Target, the UPF0102 protein SE15_06040 from Anaerolineae: MKNYNHSLGSWGERLAAAYLAERGFEILERNFYTPYGELDLVIRRANEMVFVEVKTRSSEMFGWPELALTPKKRAHLLNAALYYLEQHPEFEGDWRIDVIAIRRVIGKKSPELLWIENVLA

Starting design, a minibinder of 92 residues: DTARLLRKVERLLRQARRRDPPSVLVQIVNIVQRVIREFRGDPEEVRRFIRRVRRRLRRVFAPLIRELGDALLAEQLPAADRLLSSYERRFR

This is the structural model for those sequences.
């Protein structure tokens, strides 16, 4: 079960990265470690930087993965993003935190993707 | 107009008493970054603005940390202050 969940998470992150790249974002980081936790994806397009949390659910389960971030996860994602920004003072653009939820749907060839922008707004 | 932006920071900080601190902090950092971009030709004004924001953050969050016993908030204030301090140092 641990390997299944790890493989599912890695698959979701790769899918999200490909989806974002197709939309003109450059992938700056994958699985970037900070003292406050891991940033799943750090992406950029022009003067816009986005920290993306990826959530994945197997087609064996109903519904989307839990889309709301817990208070702890919200705090740690913010702190991790602030840590990244401190290390990149050359960046002077806008930034935000997004969630991408991915699920397999029984009977469909392609997974479904829900992109929720600016979840800490 | 940095005075207007500081008043916006103050309004956001009033929300931190009742609302989601990470959401408030994101918006405050974005305002500071906006001031940096828009007023870079006046580095003393930028530095002063950042100092004022840092002071107000401490003034609001320190009591909240004590009142709520919030370990997450106690971790977040230094993280935000560290970033803003790094920005302030750029404009000496």
């Amino acid at each position: 079960m641990k390997n299944y969940n790890h493989s599912l998470g890695s698959w979701g992150e790769r899918l999200a990265a490909a989806y974002l790249a197709e939309r003109g974002f450059e992938i700056l980081e994958r699985n970037f470690y900070t003292p406050y936790g891991e940033l799943d994806l750090v992406i950029r397009r022009a003067n816009e930087m986005v920290f993306v949390e990826v959530k994945t659910r197997s087609s064996e389960m109903f519904g989307w993965p839990e889309l709301a971030l817990t208070p702890k996860k919200r705090a740690h994602l913010l702190n991790a993003a602030l840590y990244y920004l401190e290390q990149h003072p050359e960046f002077e653009g806008d930034w935000r935190i997004d969630v991408i939820a991915i699920r397999r749907v029984i009977g469909k060839k392609s997974p479904e993707l829900l992109w929720i922008e600016n979840v800490l707004a | 107009d940095t005075a207007r932006l500081l008043r916006k920071v103050e309004r956001l900080l009033r929300q931190a008493r009742r609302r989601d601190p990470p959401s408030v902090l994101v918006q405050i950092v974005n305002i500071v970054q906006r001031v940096i971009r828009e007023f870079r030709g006046d580095p003393e004004e930028v530095r002063r603005f950042i100092r004022r924001v840092r002071r107000r953050l401490r003034r609001v969050f320190a009591p909240l940390i004590r009142e709520l016993g919030d370990a997450l908030l106690a971790e977040q204030l230094p993280a935000a202050d560290r970033l803003l301090s790094s920005y302030e140092r750029r404009f000496r």

The site spans a target helix, where A75, L78, L82 and L85 offer nonpolar surface among polar residues such as R74, N79 and E86. It continues through a loop carrying E92 to a strand carrying D94 and W95, and takes in the loop residues Y36 and L120. The binder's helix 2 runs from target L78 and L120 past W95 to E92, while its helix 4 lies along the target helix. Every structure and outcome here is a computed view of the interface, and none is a laboratory measurement. Substitutions are always in the binder, and each design is built on and compared with the current lead, initially the starting design.

Design 1, E75D/R82Q, is predicted to weaken binding greatly. Binder E75 packs on target Y36 and hydrogen-bonds to target H76, whereas the shorter aspartate only grazes target N79. Glutamine at binder position 82 still hydrogen-bonds to target E86, but gives up arginine's salt bridge there and its hydrogen bond to target Y36. Lost reach and lost charge are both plausible causes, and this pair cannot separate them.

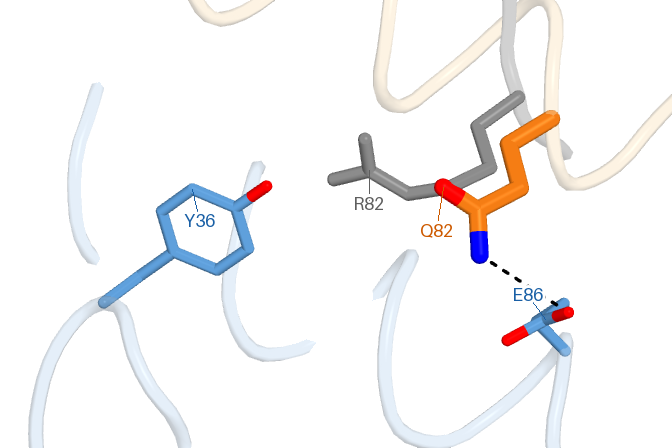
R82Q beside target Y36 and E86, with the old side chain in gray, the new one in orange and target residues in blue. Dashes in these pictures mark polar contacts in a single prediction; only those that persist from model to model count as bonds in the text.

Design 2 makes the substitution P22V, and predicted affinity decreases. Binder P22, early in helix 2, packs on target R74, L78 and L120. Valine keeps the leucines but loses the arginine, and neighboring binder S23 loses its hydrogen bond to the backbone of target L120. Proline's rigid ring may help position this end of the helix.

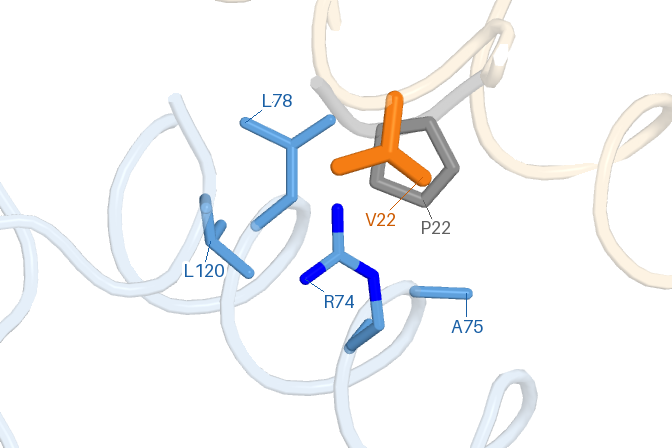
P22V with target R74, A75, L78 and L120.

Design 3, L72A, is expected to be a much weaker binder. Binder L72 rests on target P71, K72 and A75, while alanine makes only glancing contact with target A75 and N79. Further along helix 4, packing on target Y36 and N79 also disappears. A methyl group seems too small to seat this end of the helix.

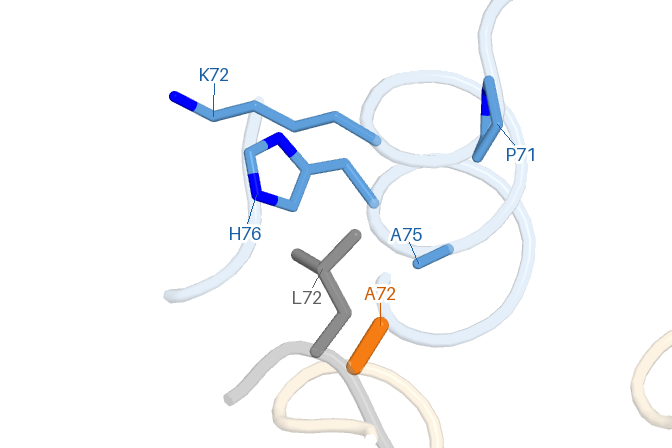
L72A with target P71, K72, A75 and H76.

With V29A/L72F/E75D in design 4, the modelled interface deteriorates sharply. Alanine at binder position 29 keeps target W95 but no longer reaches target L82. The phenylalanine stays on target K72 and A75, trading P71 for H76, and the aspartate again loses target Y36 and H76. E75D is shared with design 1, which makes it a suspect, although it has not been tested alone.

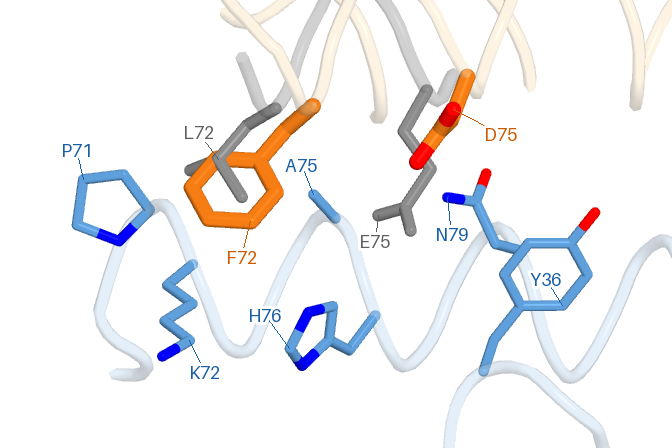
L72F and E75D with target Y36, P71, K72, A75, H76 and N79.

Design 5, R40H/L72P/L83K, is predicted to be very harmful, and the binder cannot be placed reliably on the target. In the current lead, binder R40 forms a salt bridge with target E92, and binder L83 packs on target L82, L85 and E86. Histidine is shorter than arginine and mostly neutral, proline can disrupt a helix, and lysine brings charge to a largely nonpolar patch. Any of these could contribute.

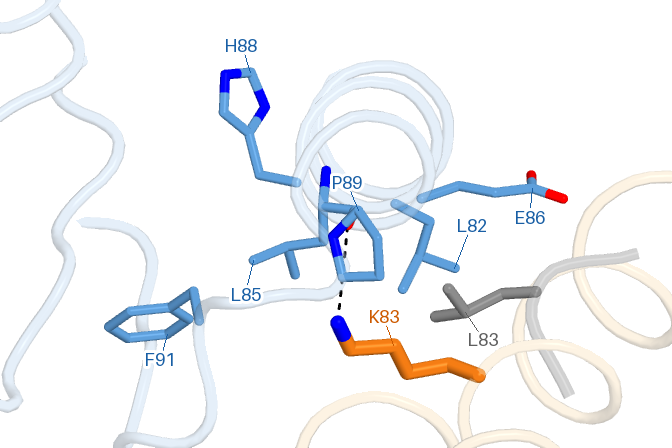
L83K with target L82, L85, E86, H88, P89 and F91.

For design 6, N30F/L83A, predicted affinity decreases steeply, again with no dependable model of the complex. Phenylalanine's side chain cannot make the hydrogen bond that binder N30 forms with target W95, and alanine offers little of the surface that binder L83 presents to the target helix. The old contacts suggest damage on both binder helices, but there are no trustworthy new ones to check.

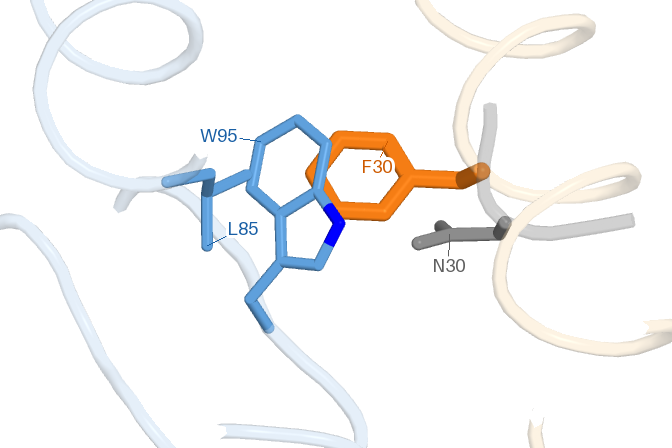
N30F laid onto the earlier design's pose, with target L85 and W95.

Design 7, V26F/R37H/Y87H, is expected to be a weaker binder. Phenylalanine at binder position 26 keeps target W95 and L120 and adds R96 and A121, but leaves L78. Histidine at 37 loses arginine's salt bridge to target D94 and its hydrogen bond to the backbone of target E92. Histidine at 87 packs on target P89, where tyrosine only brushed target L85. The new packing apparently does not make up for what is lost.

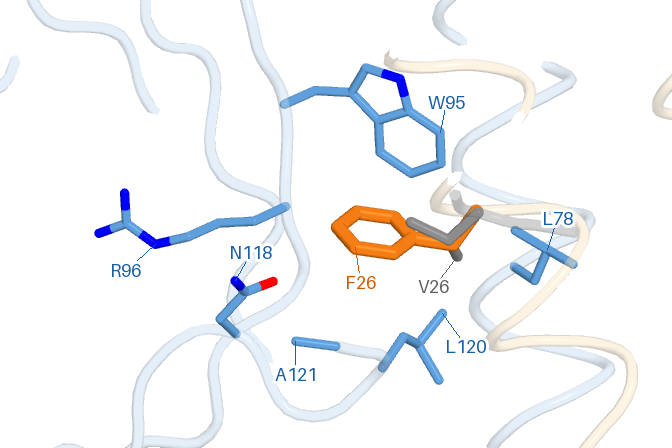
V26F with target L78, W95, R96, N118, L120 and A121.

Design 8 carries L6E/S23A, and the modelled interface deteriorates badly. Without its hydroxyl, binder position 23 loses the hydrogen bond to the backbone of target L120 and simply packs on target A121. Position 6 has no lasting target contact before or after. A charge there might disturb the binder's own helix packing, so the lost hydrogen bond cannot take all the blame.

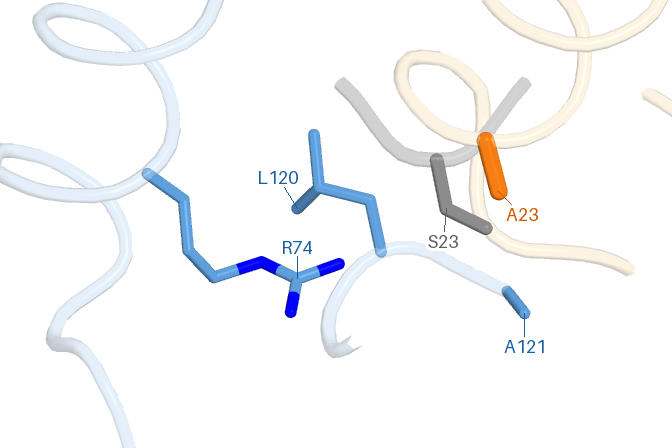
S23A with target R74, L120 and A121.

Design 9, Q33R/A79I/L83I, is predicted to weaken binding substantially. Arginine at binder position 33 replaces a hydrogen bond to target W95 with packing on W95 and E92 and a hydrogen bond to the backbone of target G93. Isoleucine at 79 trades target N79 for Y36 and L82, while isoleucine at 83 loses target L85. Farther away, binder P22, L25 and V26 lose their packing on target R74, L78 and L120, respectively, suggesting that the binder shifts to accommodate the new side chains.

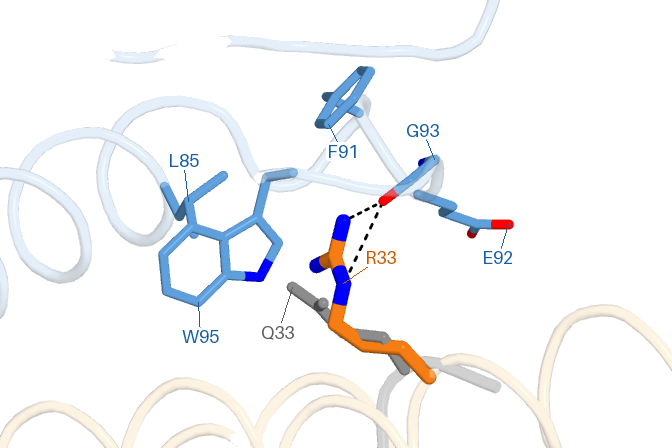
Q33R with target L85, F91, E92, G93 and W95.

Design 10, A79V, is predicted to strengthen binding and becomes the current lead. Binder A79 touches only target N79, while valine keeps that contact and also packs on target Y36 and L82. Binder N30 gains packing and a backbone hydrogen bond at target W95. Valine probably fills space that alanine leaves empty. The isoleucine of design 9 may be too large for that space, though its companion substitutions cloud the comparison.

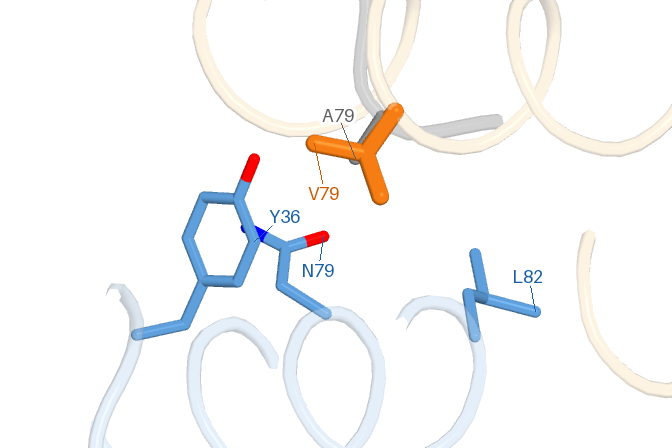
A79V with target Y36, N79 and L82.

With E38A/Q76M in design 11, predicted affinity increases, and both substitutions join A79V in the current lead. Binder Q76 packs on target A75, and the flexible, nonpolar methionine extends that packing to target L78. Position 38 makes no sustained target contact in either form, but nearby binder R34 gains a salt bridge to target D94. Better hydrophobic coverage is a reasonable explanation, although removing the glutamate may also free R34 to face the target.

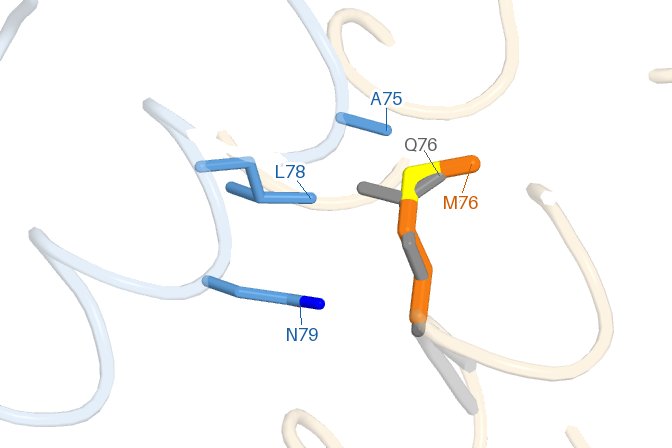
Q76M with target A75, L78 and N79.

Design 12, L83N, is predicted to be severely harmful. Asparagine packs on target L82 and hydrogen-bonds to its backbone, but loses leucine's contacts with target L85 and E86. The salt bridge from binder R34 to target D94 also goes. Because this substitution stands alone, it gives direct evidence about position 83, where a new hydrogen bond seems a poor exchange for nonpolar packing.

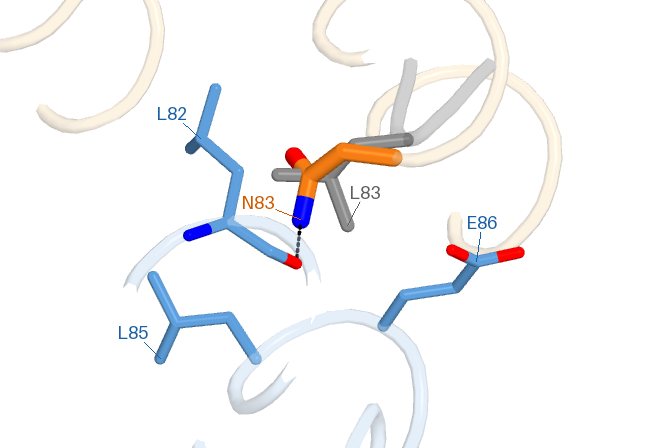
L83N with target L82, L85 and E86.

Design 13, I31T/V35Y/P78E, is expected to be a far weaker binder, and its position on the target is uncertain. None of these binder residues makes a persistent target contact in the current lead, so the contacts do not explain the result. The changes in polarity, bulk and backbone freedom might alter how the binder's own helices fit together.

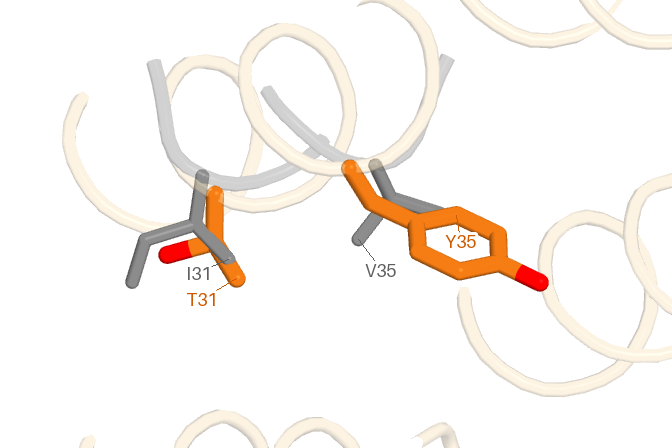
I31T and V35Y, with no target residue close enough to be drawn.

For design 14, R37E/L83F/R90Y, predicted affinity decreases sharply, and no credible arrangement of the complex emerges. Binder R37 and R90 form salt bridges with target D94 and E92, respectively. Glutamate would put a negative charge against this acidic patch, and tyrosine cannot supply a positive one. Phenylalanine may also be too bulky for leucine's place on target L82, L85 and E86. Charge repulsion is an appealing explanation, but it is not isolated here.

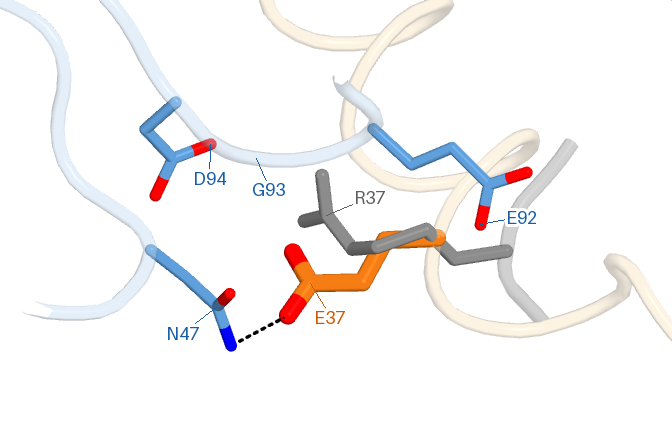
R37E with target N47, E92, G93 and D94.

Design 15, L72Q/M76N/R82Y, is predicted to weaken binding. Glutamine at binder position 72 keeps target K72 but loses P71 and A75. Asparagine at 76 preserves methionine's packing partners and adds hydrogen bonds to target N79 and the backbone of target A75. Tyrosine at 82 still packs on target E86, without the salt bridge or the hydrogen bond to target Y36. As with L83N, added hydrogen bonds need not mean a better design, perhaps because polar groups must shed water to form them.

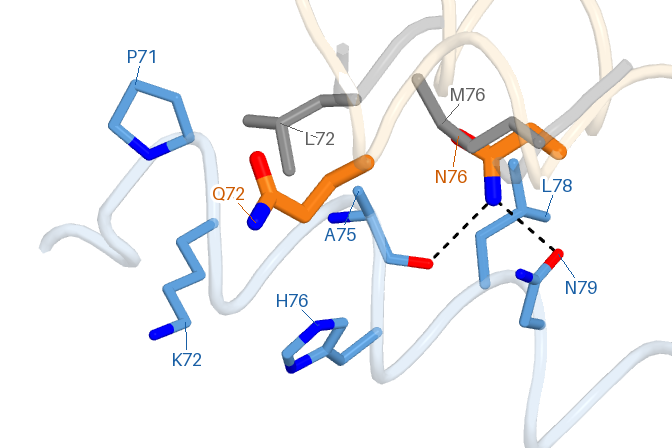
M76N and L72Q with target P71, K72, A75, H76, L78 and N79.

With R59E/L83V/Y87R in design 16, the modelled interface improves, and all three substitutions enter the current lead. Valine at binder position 83 keeps leucine's packing on target L82, L85 and E86. Where tyrosine only skimmed target L85, binder R87 hydrogen-bonds to the backbone of target L85, H88 and F91 and packs on P89. Binder Q33 moves its hydrogen bonding from target W95 to the backbone of F91 and G93, while position 59 still has no stable target contact. Arginine suits the exposed carbonyls at the end of a helix, making it the likeliest contributor, though its effect is not isolated.

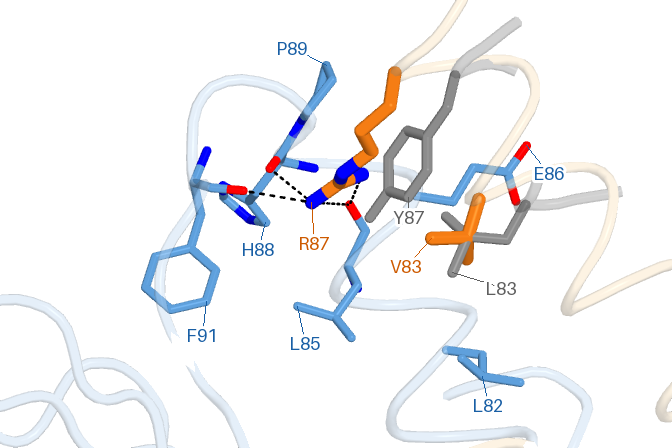
L83V and Y87R with target L82, L85, E86, H88, P89 and F91.

Design 17, D20N, is predicted to be highly harmful, leaving the binder without a well-defined placement. Binder D20 sits in a loop and forms a salt bridge with target R74. Asparagine has almost the same shape but no charge, which suggests that this ion pair helps anchor the edge of the interface.

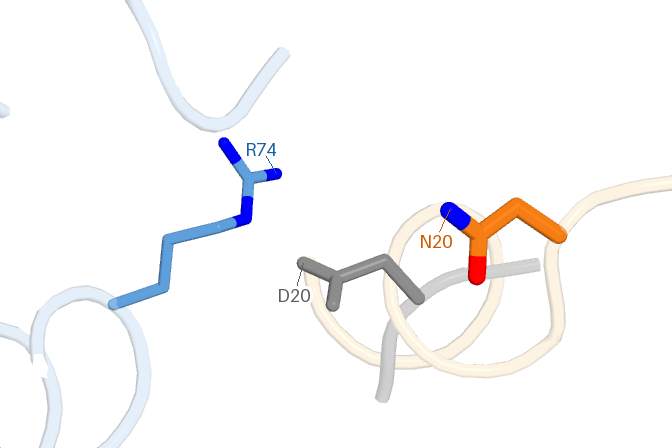
D20N laid onto the earlier design's pose, with target R74.

The best overall is design 16, which carries E38A/R59E/Q76M/A79V/L83V/Y87R. It is expected to be a much stronger binder than the starting design, and its interface is predicted with confidence.

Final design: DTARLLRKVERLLRQARRRDPPSVLVQIVNIVQRVIRAFRGDPEEVRRFIRRVRRRLREVFAPLIRELGDALLAEMLPVADRVLSSRERRFR

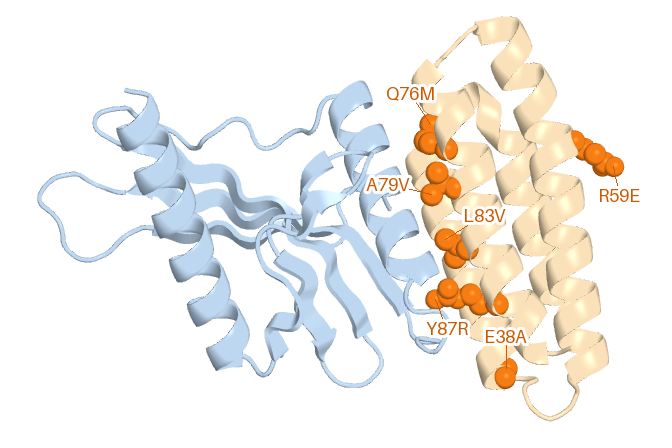
The whole final complex, with the target in pale blue, the binder in pale orange and the side chains that differ from the start as orange spheres.

Against this target, the predictions favor well-fitted nonpolar side chains along binder helix 4: leucine at 72 on target K72 and A75, methionine at 76 reaching target L78, valine at 79 among target Y36, N79 and L82, and valine or leucine at 83 on target L82 and L85. On helix 2, they favor keeping binder P22, L25, V26 and V29 over target L78, W95 and L120, with binder S23, N30 and Q33 hydrogen-bonding to the target backbone.

Around this core, the predictions favor complementary charge: aspartate at binder position 20 for target R74, arginines at 34, 37 and 40 for target D94 and E92, and arginine at 82 for target E86. The best design also keeps glutamate at 75 against target Y36 and places arginine at 87 where the target helix ends. The clearest things to avoid, each tested alone, are neutralizing binder D20, replacing P22 with valine, shrinking L72 to alanine and putting polar asparagine at 83. Combined substitutions argue more tentatively against shortening binder E75, removing the interface arginines and making drastic changes at positions that may support the binder's own fold.